User: How can a minibinder hold a surface where nonpolar patches lie among charged side chains and exposed backbone, all needing compensation for any water they lose? My target is an N-acetyltransferase from Bacteroidota.

Target: MIIREITQNDDKAIAHIIRKSLEEYGENKAGTIYFDPILDHMSDQYQQEDSAYFVIEENHQILGGAGIAPLIGEHQKTCELQRIFLKASARGKGLGKMLMEQCLHFARSQAYQQVYLETLPSLKEAVLLYEKYGFQKLEKSMGNTGHAACDLPMLLKL

Starting binder: SEEERREAARRMAEAIRRLMESGEFERFLRETLSPEQQRRMREFLEEVAELLERGVVADERLLRKSLVGILTPEEFEEFMRLLRAQQ

The two are predicted to dock like this:
Amino acid sequence: MIIREITQNDDKAIAHIIRKSLEEYGENKAGTIYFDPILDHMSDQYQQEDSAYFVIEENHQILGGAGIAPLIGEHQKTCELQRIFLKASARGKGLGKMLMEQCLHFARSQAYQQVYLETLPSLKEAVLLYEKYGFQKLEKSMGNTGHAACDLPMLLKL
Amino acid sequence: SEEERREAARRMAEAIRRLMESGEFERFLRETLSPEQQRRMREFLEEVAELLERGVVADERLLRKSLVGILTPEEFEEFMRLLRAQQ
């Protein structure tokens, strides 16, 4: 198992994992990223110096990924921890923790002051992981994330 | 292959740890960075070495992106020269 930056060759696999995960959560509907063509070009979205998307690869298969991108409009330099998805078979094995640690390491290296995320409150294990790393629940969303879901916004000060 | 990339990652981690103990790197830090930046650089490299040992792959492009807030492009090239000398 390795973690590395996404390449264009990974775009199909990542898009499939994200859409499949949204189906499993009942979020495969209009107004979500499910139908957004950006998912088929994920590598293109993370080319700027202050952004990155990381994938987990095992036995020549992509198991999932997570990314960091700037969150525009905040006074403090803020990034968003984005699009954290694992194949169902890869969940519960500490891989989400590894992706998050890589993302936080990158965010610190870019001198971001805060890391923002939105998650589903029903994903209790993910929420507990984020709280363990110091993320705190917010009452209101920050910035403009582009897609509405039933969201639990959380923030980590670095 | 995946195994080759994991082995390369382990070698890079070893190179980073050797670099962090070298007099050349200590001089580079003192001549190039403020005390605060030196601390940030050491913390960064320790974290990278640990991630590499756990299978996170880092290449020159990722290192460059990660160090843009600490090193100028010219300073990054000198850092990479020092790192390559440990490999």

Model: In general, it must cover the nonpolar patches while offering partners to the polar groups it buries. All structures and binding outcomes here are predicted from modeled complexes, not measured. The starting binder, our initial working design, has no reliable placement on the target.

User: Verdict on K65N in the binder?

Model: Predicted to be detrimental. A long, positive side chain in helix 4 becomes a short, neutral amide. Neither version docks convincingly, so contacts cannot explain the decline. K65 stays.

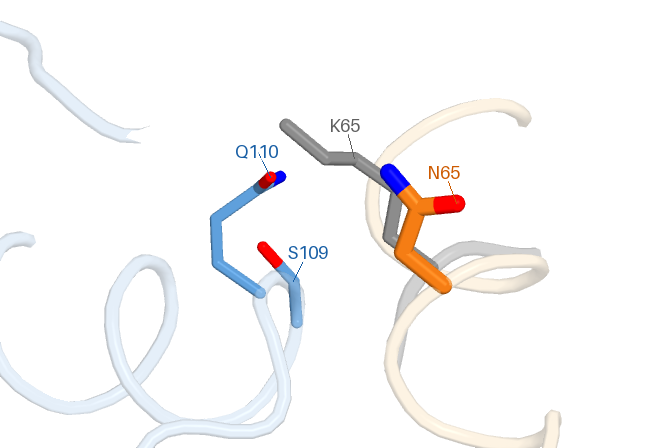
K65N near target S109 and Q110, with the old binder laid onto the new pose, the old side chain gray, the new orange and target residues blue. Each close-up shows one of several predicted models, with close polar atoms joined by dashes; the description keeps to bonds found in a majority of the models.

User: Classify the V68S variant as affinity-enhancing, affinity-reducing, or neutral.

Model: Strongly affinity-enhancing, by prediction. The binder now has a credible pose, with S68 in helix 4 grazing target E49 and Q110. A small hydroxyl plausibly suits these polar neighbors better than branched, nonpolar valine, though such light contact hardly explains so large a gain. This becomes the working design.

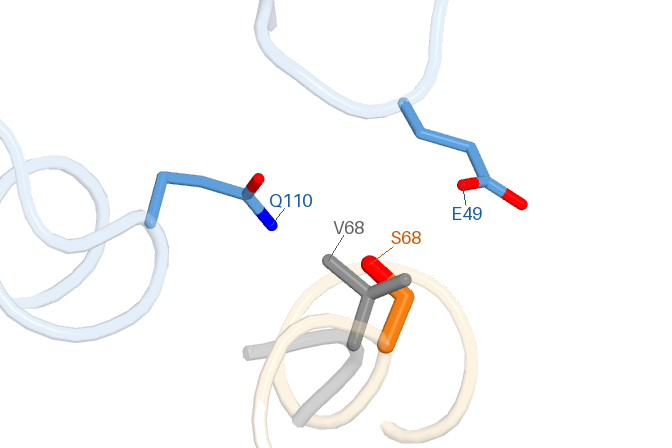
V68S with target E49 and Q110.

User: Does R40K improve binding?

Model: No, predicted binding is worse. R40 in binder helix 3 just reaches target S109 and A111, whereas lysine keeps no consistent contact. The charge is unchanged, so arginine's reach or broader tip may matter. R40 stays.

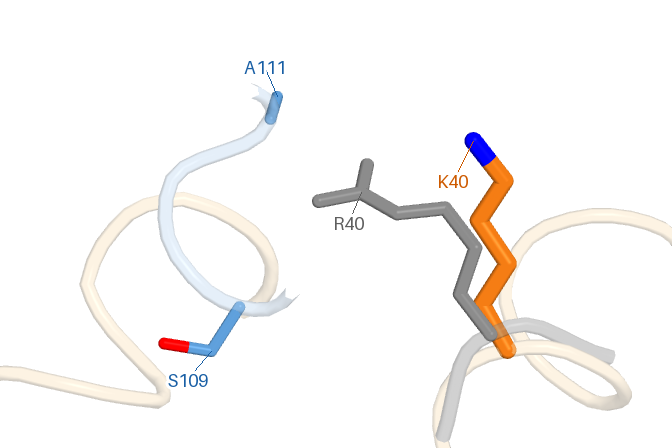
R40K with target S109 and A111.

User: Does R54's fellow basic residue, binder K65, push affinity up or down when replaced as K65A?

Model: Far down, as computed. In the working design, K65 forms a salt bridge with target E5, hydrogen-bonds to the backbone of target Y46 and S51, and lies against E49 and F106. Its own backbone bonds to target Q110. Alanine lacks both the reach and the charged tip, which probably explains why the variant has no dependable pose. K65 stays.

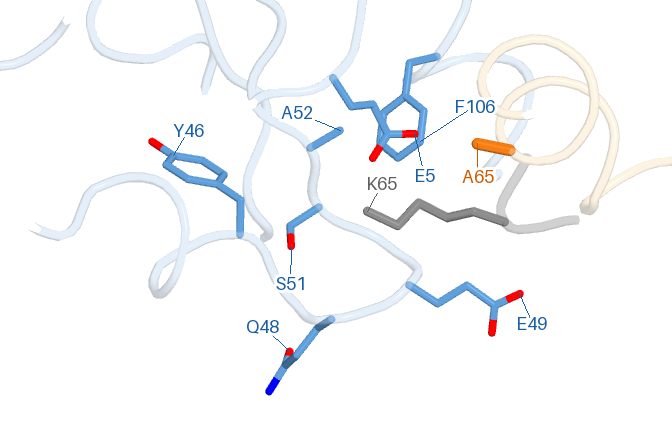
K65A with target E5, Y46, Q48, E49, S51, A52 and F106.

User: If we introduce R54H, should we expect the binder to improve?

Model: No, expect a decline. R54 in binder helix 3 makes a salt bridge with target E101. Histidine, shorter and mostly uncharged, only brushes target M98. The lost charge pair is the likely cost, and we keep R54.

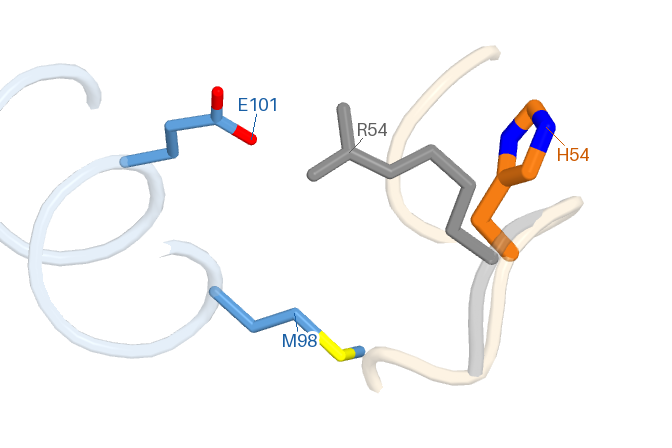
R54H with target M98 and E101.

User: Verdict on S68N?

Model: Detrimental, the predictions say. Serine's light contacts give way to a hydrogen bond with target E49, and the backbone of binder S66 gains one to target Q110. Binder D59 also stops crowding the like-charged target E5, but binder R61 loses its hydrogen bond to target Q47. These mixed changes don't clearly explain the decline. S68 stays.

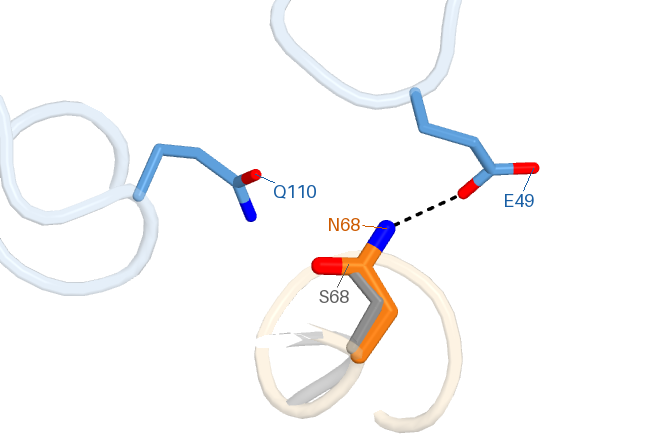
S68N with target E49 and Q110.

User: How would you classify K65L's effect on affinity?

Model: Predicted to be strongly affinity-reducing. The variant has no trustworthy placement. Leucine offers nonpolar bulk but cannot reproduce lysine's salt bridge to target E5 or its bonds to the target backbone, suggesting that packing alone is insufficient here. We keep K65.

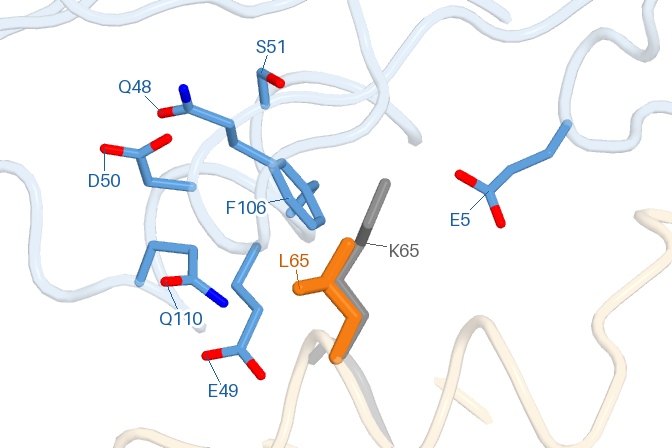
K65L laid onto the earlier design's pose, with target E5, Q48, E49, D50, S51, F106 and Q110.

User: Does L62S improve binding?

Model: No, modeled binding is far worse. L62 in binder helix 4 rests against target E5 and F54, and with serine the pose becomes uncertain. A small polar group presumably cannot cover that aromatic surface. L62 stays.

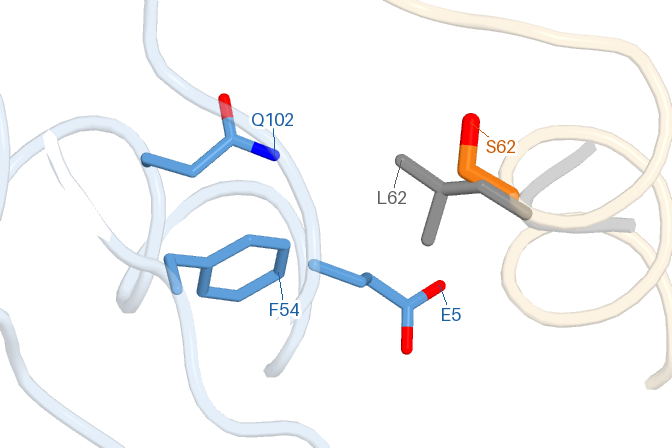
L62S with target E5, F54 and Q102.

User: In your opinion, does L62K push affinity up or down?

Model: Sharply down, by prediction. Lysine could in principle pair with target E5, yet no convincing complex emerges. Leucine's branched, uncharged shape seems to suit target F54 better, so it remains.

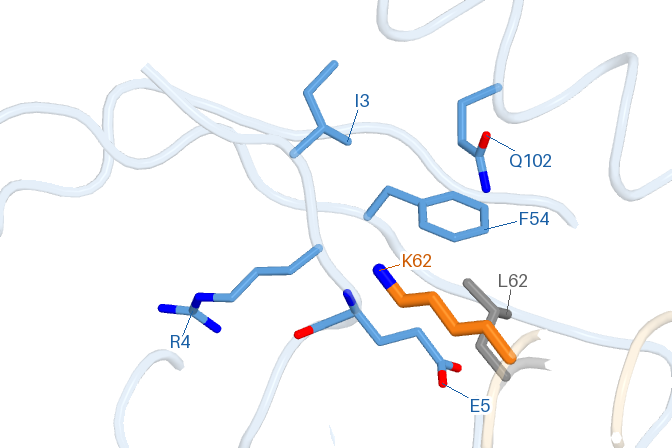
L62K laid onto the earlier design's pose, with target I3, R4, E5, F54 and Q102.

User: Should we expect an improvement from E2R?

Model: No, expect a large decline. E2 in binder helix 1 hydrogen-bonds to the backbone of target M1 and N59 and leans on M1. With arginine, the binder has no settled placement. Swapping a negative hydrogen-bond acceptor for a longer, positive donor probably disrupts those bonds. E2 stays.

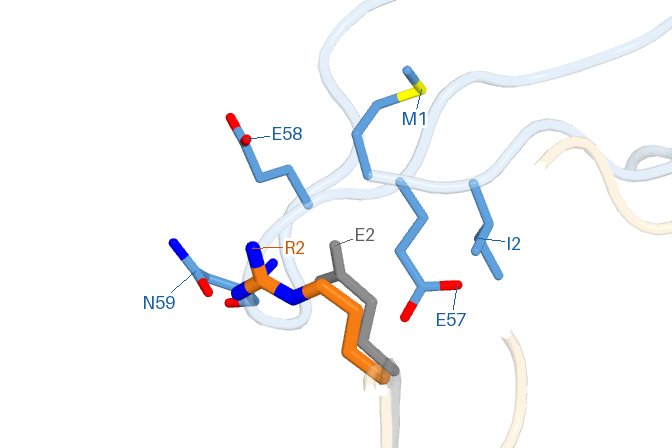
E2R laid onto the earlier design's pose, with target M1, I2, E57, E58 and N59.

User: Verdict on L62Y?

Model: Highly detrimental, as modeled. Leucine's fit against target E5 and F54 gives way to an unreliable pose. Tyrosine may be too bulky or rigid. Taken with serine and lysine, it suggests that this spot selects for both size and nonpolar character. We keep L62.

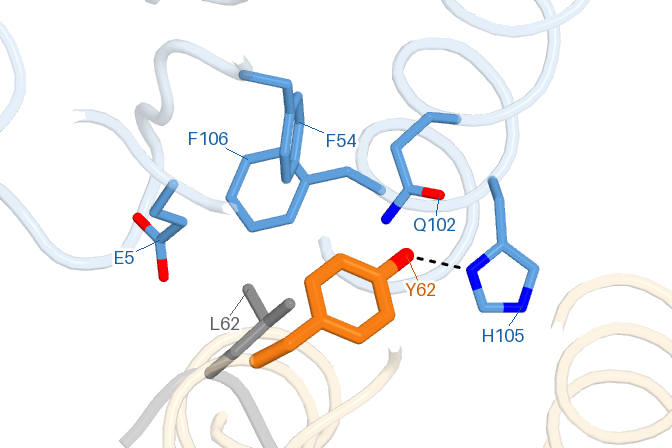
L62Y with target E5, F54, Q102, H105 and F106.

User: Is V56M affinity-enhancing, affinity-reducing, or neutral?

Model: Affinity-reducing, by prediction. V56, in a binder loop, sits against target I3. Methionine retains that contact and extends to target M98 and Q102, so the contacts alone don't explain the result. Ordering a flexible side chain may cost more than the added packing repays. V56 stays.

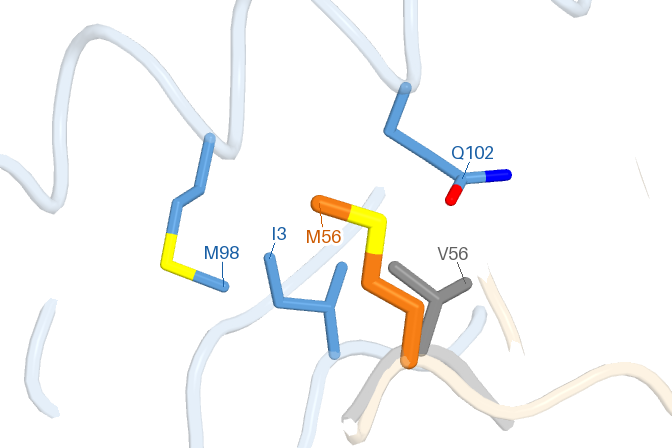
V56M with target I3, M98 and Q102.

User: Does R6M improve binding?

Model: No, it worsens predicted binding. R6 in binder helix 1 lies against target I2, which methionine only skims. Looser packing may be responsible, even though the replacement is more hydrophobic. R6 stays.

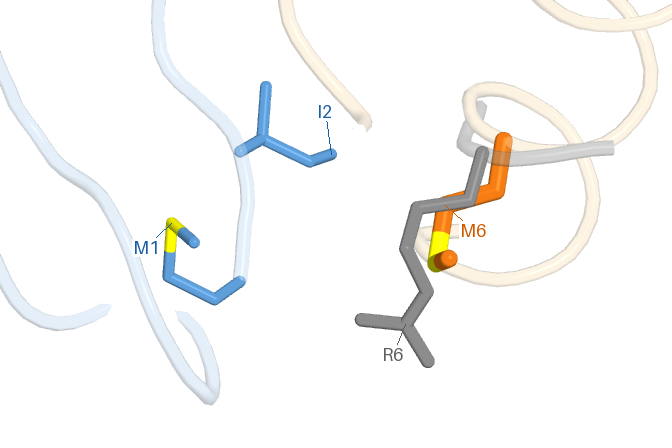
R6M with target M1 and I2.

User: Which way does R5M push affinity?

Model: Up, as computed. R5 in binder helix 1 contacts target I2 and forms a salt bridge with target E57, but also sits near the positive target R4. Methionine keeps the I2 packing without the charge. Relief from repulsion apparently outweighs the lost salt bridge. R5M joins V68S in the working design.

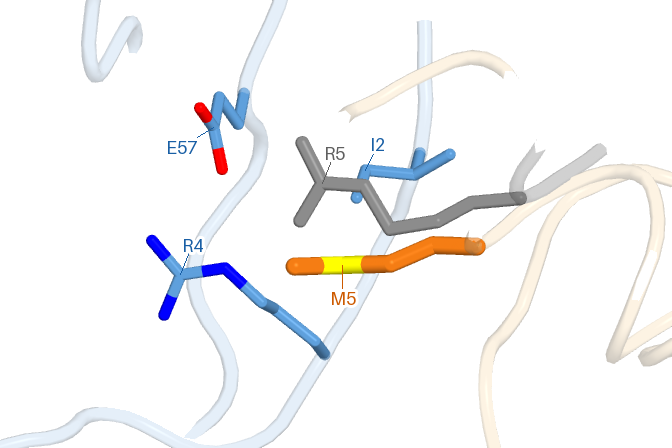
R5M with target I2, R4 and E57.

User: If we introduce V48E, should the binder improve?

Model: Yes, a large improvement is expected. V48 in binder helix 3 scarcely reaches target H105, while the longer glutamate hydrogen-bonds to it. Binder R40 also gains a hydrogen bond to the backbone of target S109 and packing against A111, so the benefit may include better seating of the helix. V48E enters the working design.

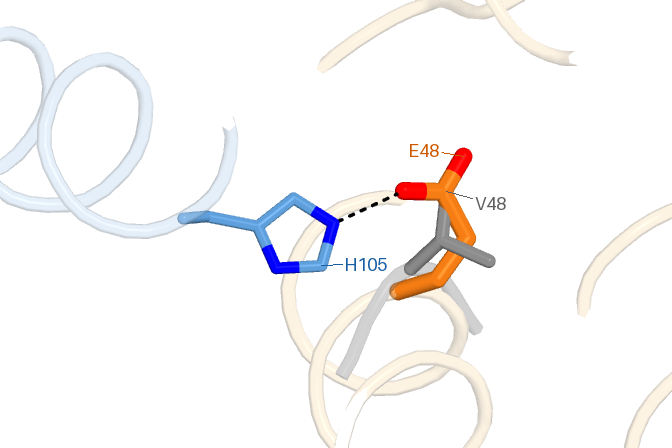
V48E with target H105.

User: Verdict on E47Y?

Model: Roughly neutral, by prediction. E47 in binder helix 3 lies against target H105, hydrogen-bonds to it and forms a salt bridge with target R108. Tyrosine retains only the H105 packing, where its ring may offset the lost polar interactions. E47 stays.

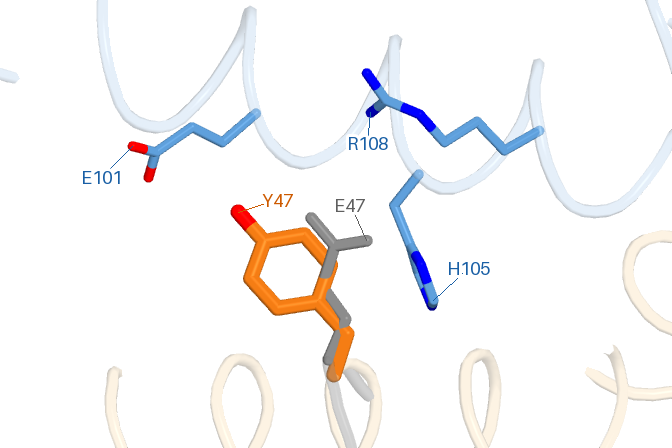
E47Y with target E101, H105 and R108.

User: Which design ranks best overall?

Model: The one carrying R5M, V48E and V68S, which ranks far above the start and has a confidently predicted interface.

Its sequence: SEEEMREAARRMAEAIRRLMESGEFERFLRETLSPEQQRRMREFLEEEAELLERGVVADERLLRKSLSGILTPEEFEEFMRLLRAQQ

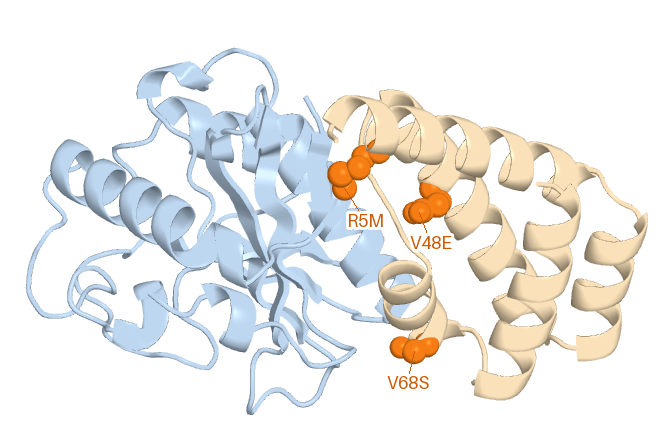
The whole final complex, with the target pale blue, the binder pale orange and side chains that differ from the start as orange spheres.

User: What does this target want from a binder?

Model: In binder helix 4, the predictions favor lysine at 65 to reach target E5 and nearby backbone, leucine at 62 against target F54, and a small polar serine at 68, which hydrogen-bonds to target Q110 in the final complex.

In helix 3, they favor glutamate at 48 for target H105, a residue also contacted by binder F44 and L51, and arginines at 40 and 54 for the target's backbone and E101, respectively. Position 47 tolerates glutamate or tyrosine.

Near the target's N-terminus, they favor binder E2 for backbone hydrogen bonds, M5 and R6 against target I2, and compact V56 against target I3, whose backbone pairs with that of binder G55 and V57.

They argue against positive charge at binder positions 2 and 5, removing the charged tip at 65, and small, charged or aromatic replacements at 62. They also disfavor methionine at 56 and asparagine at 68, despite the contacts those side chains add.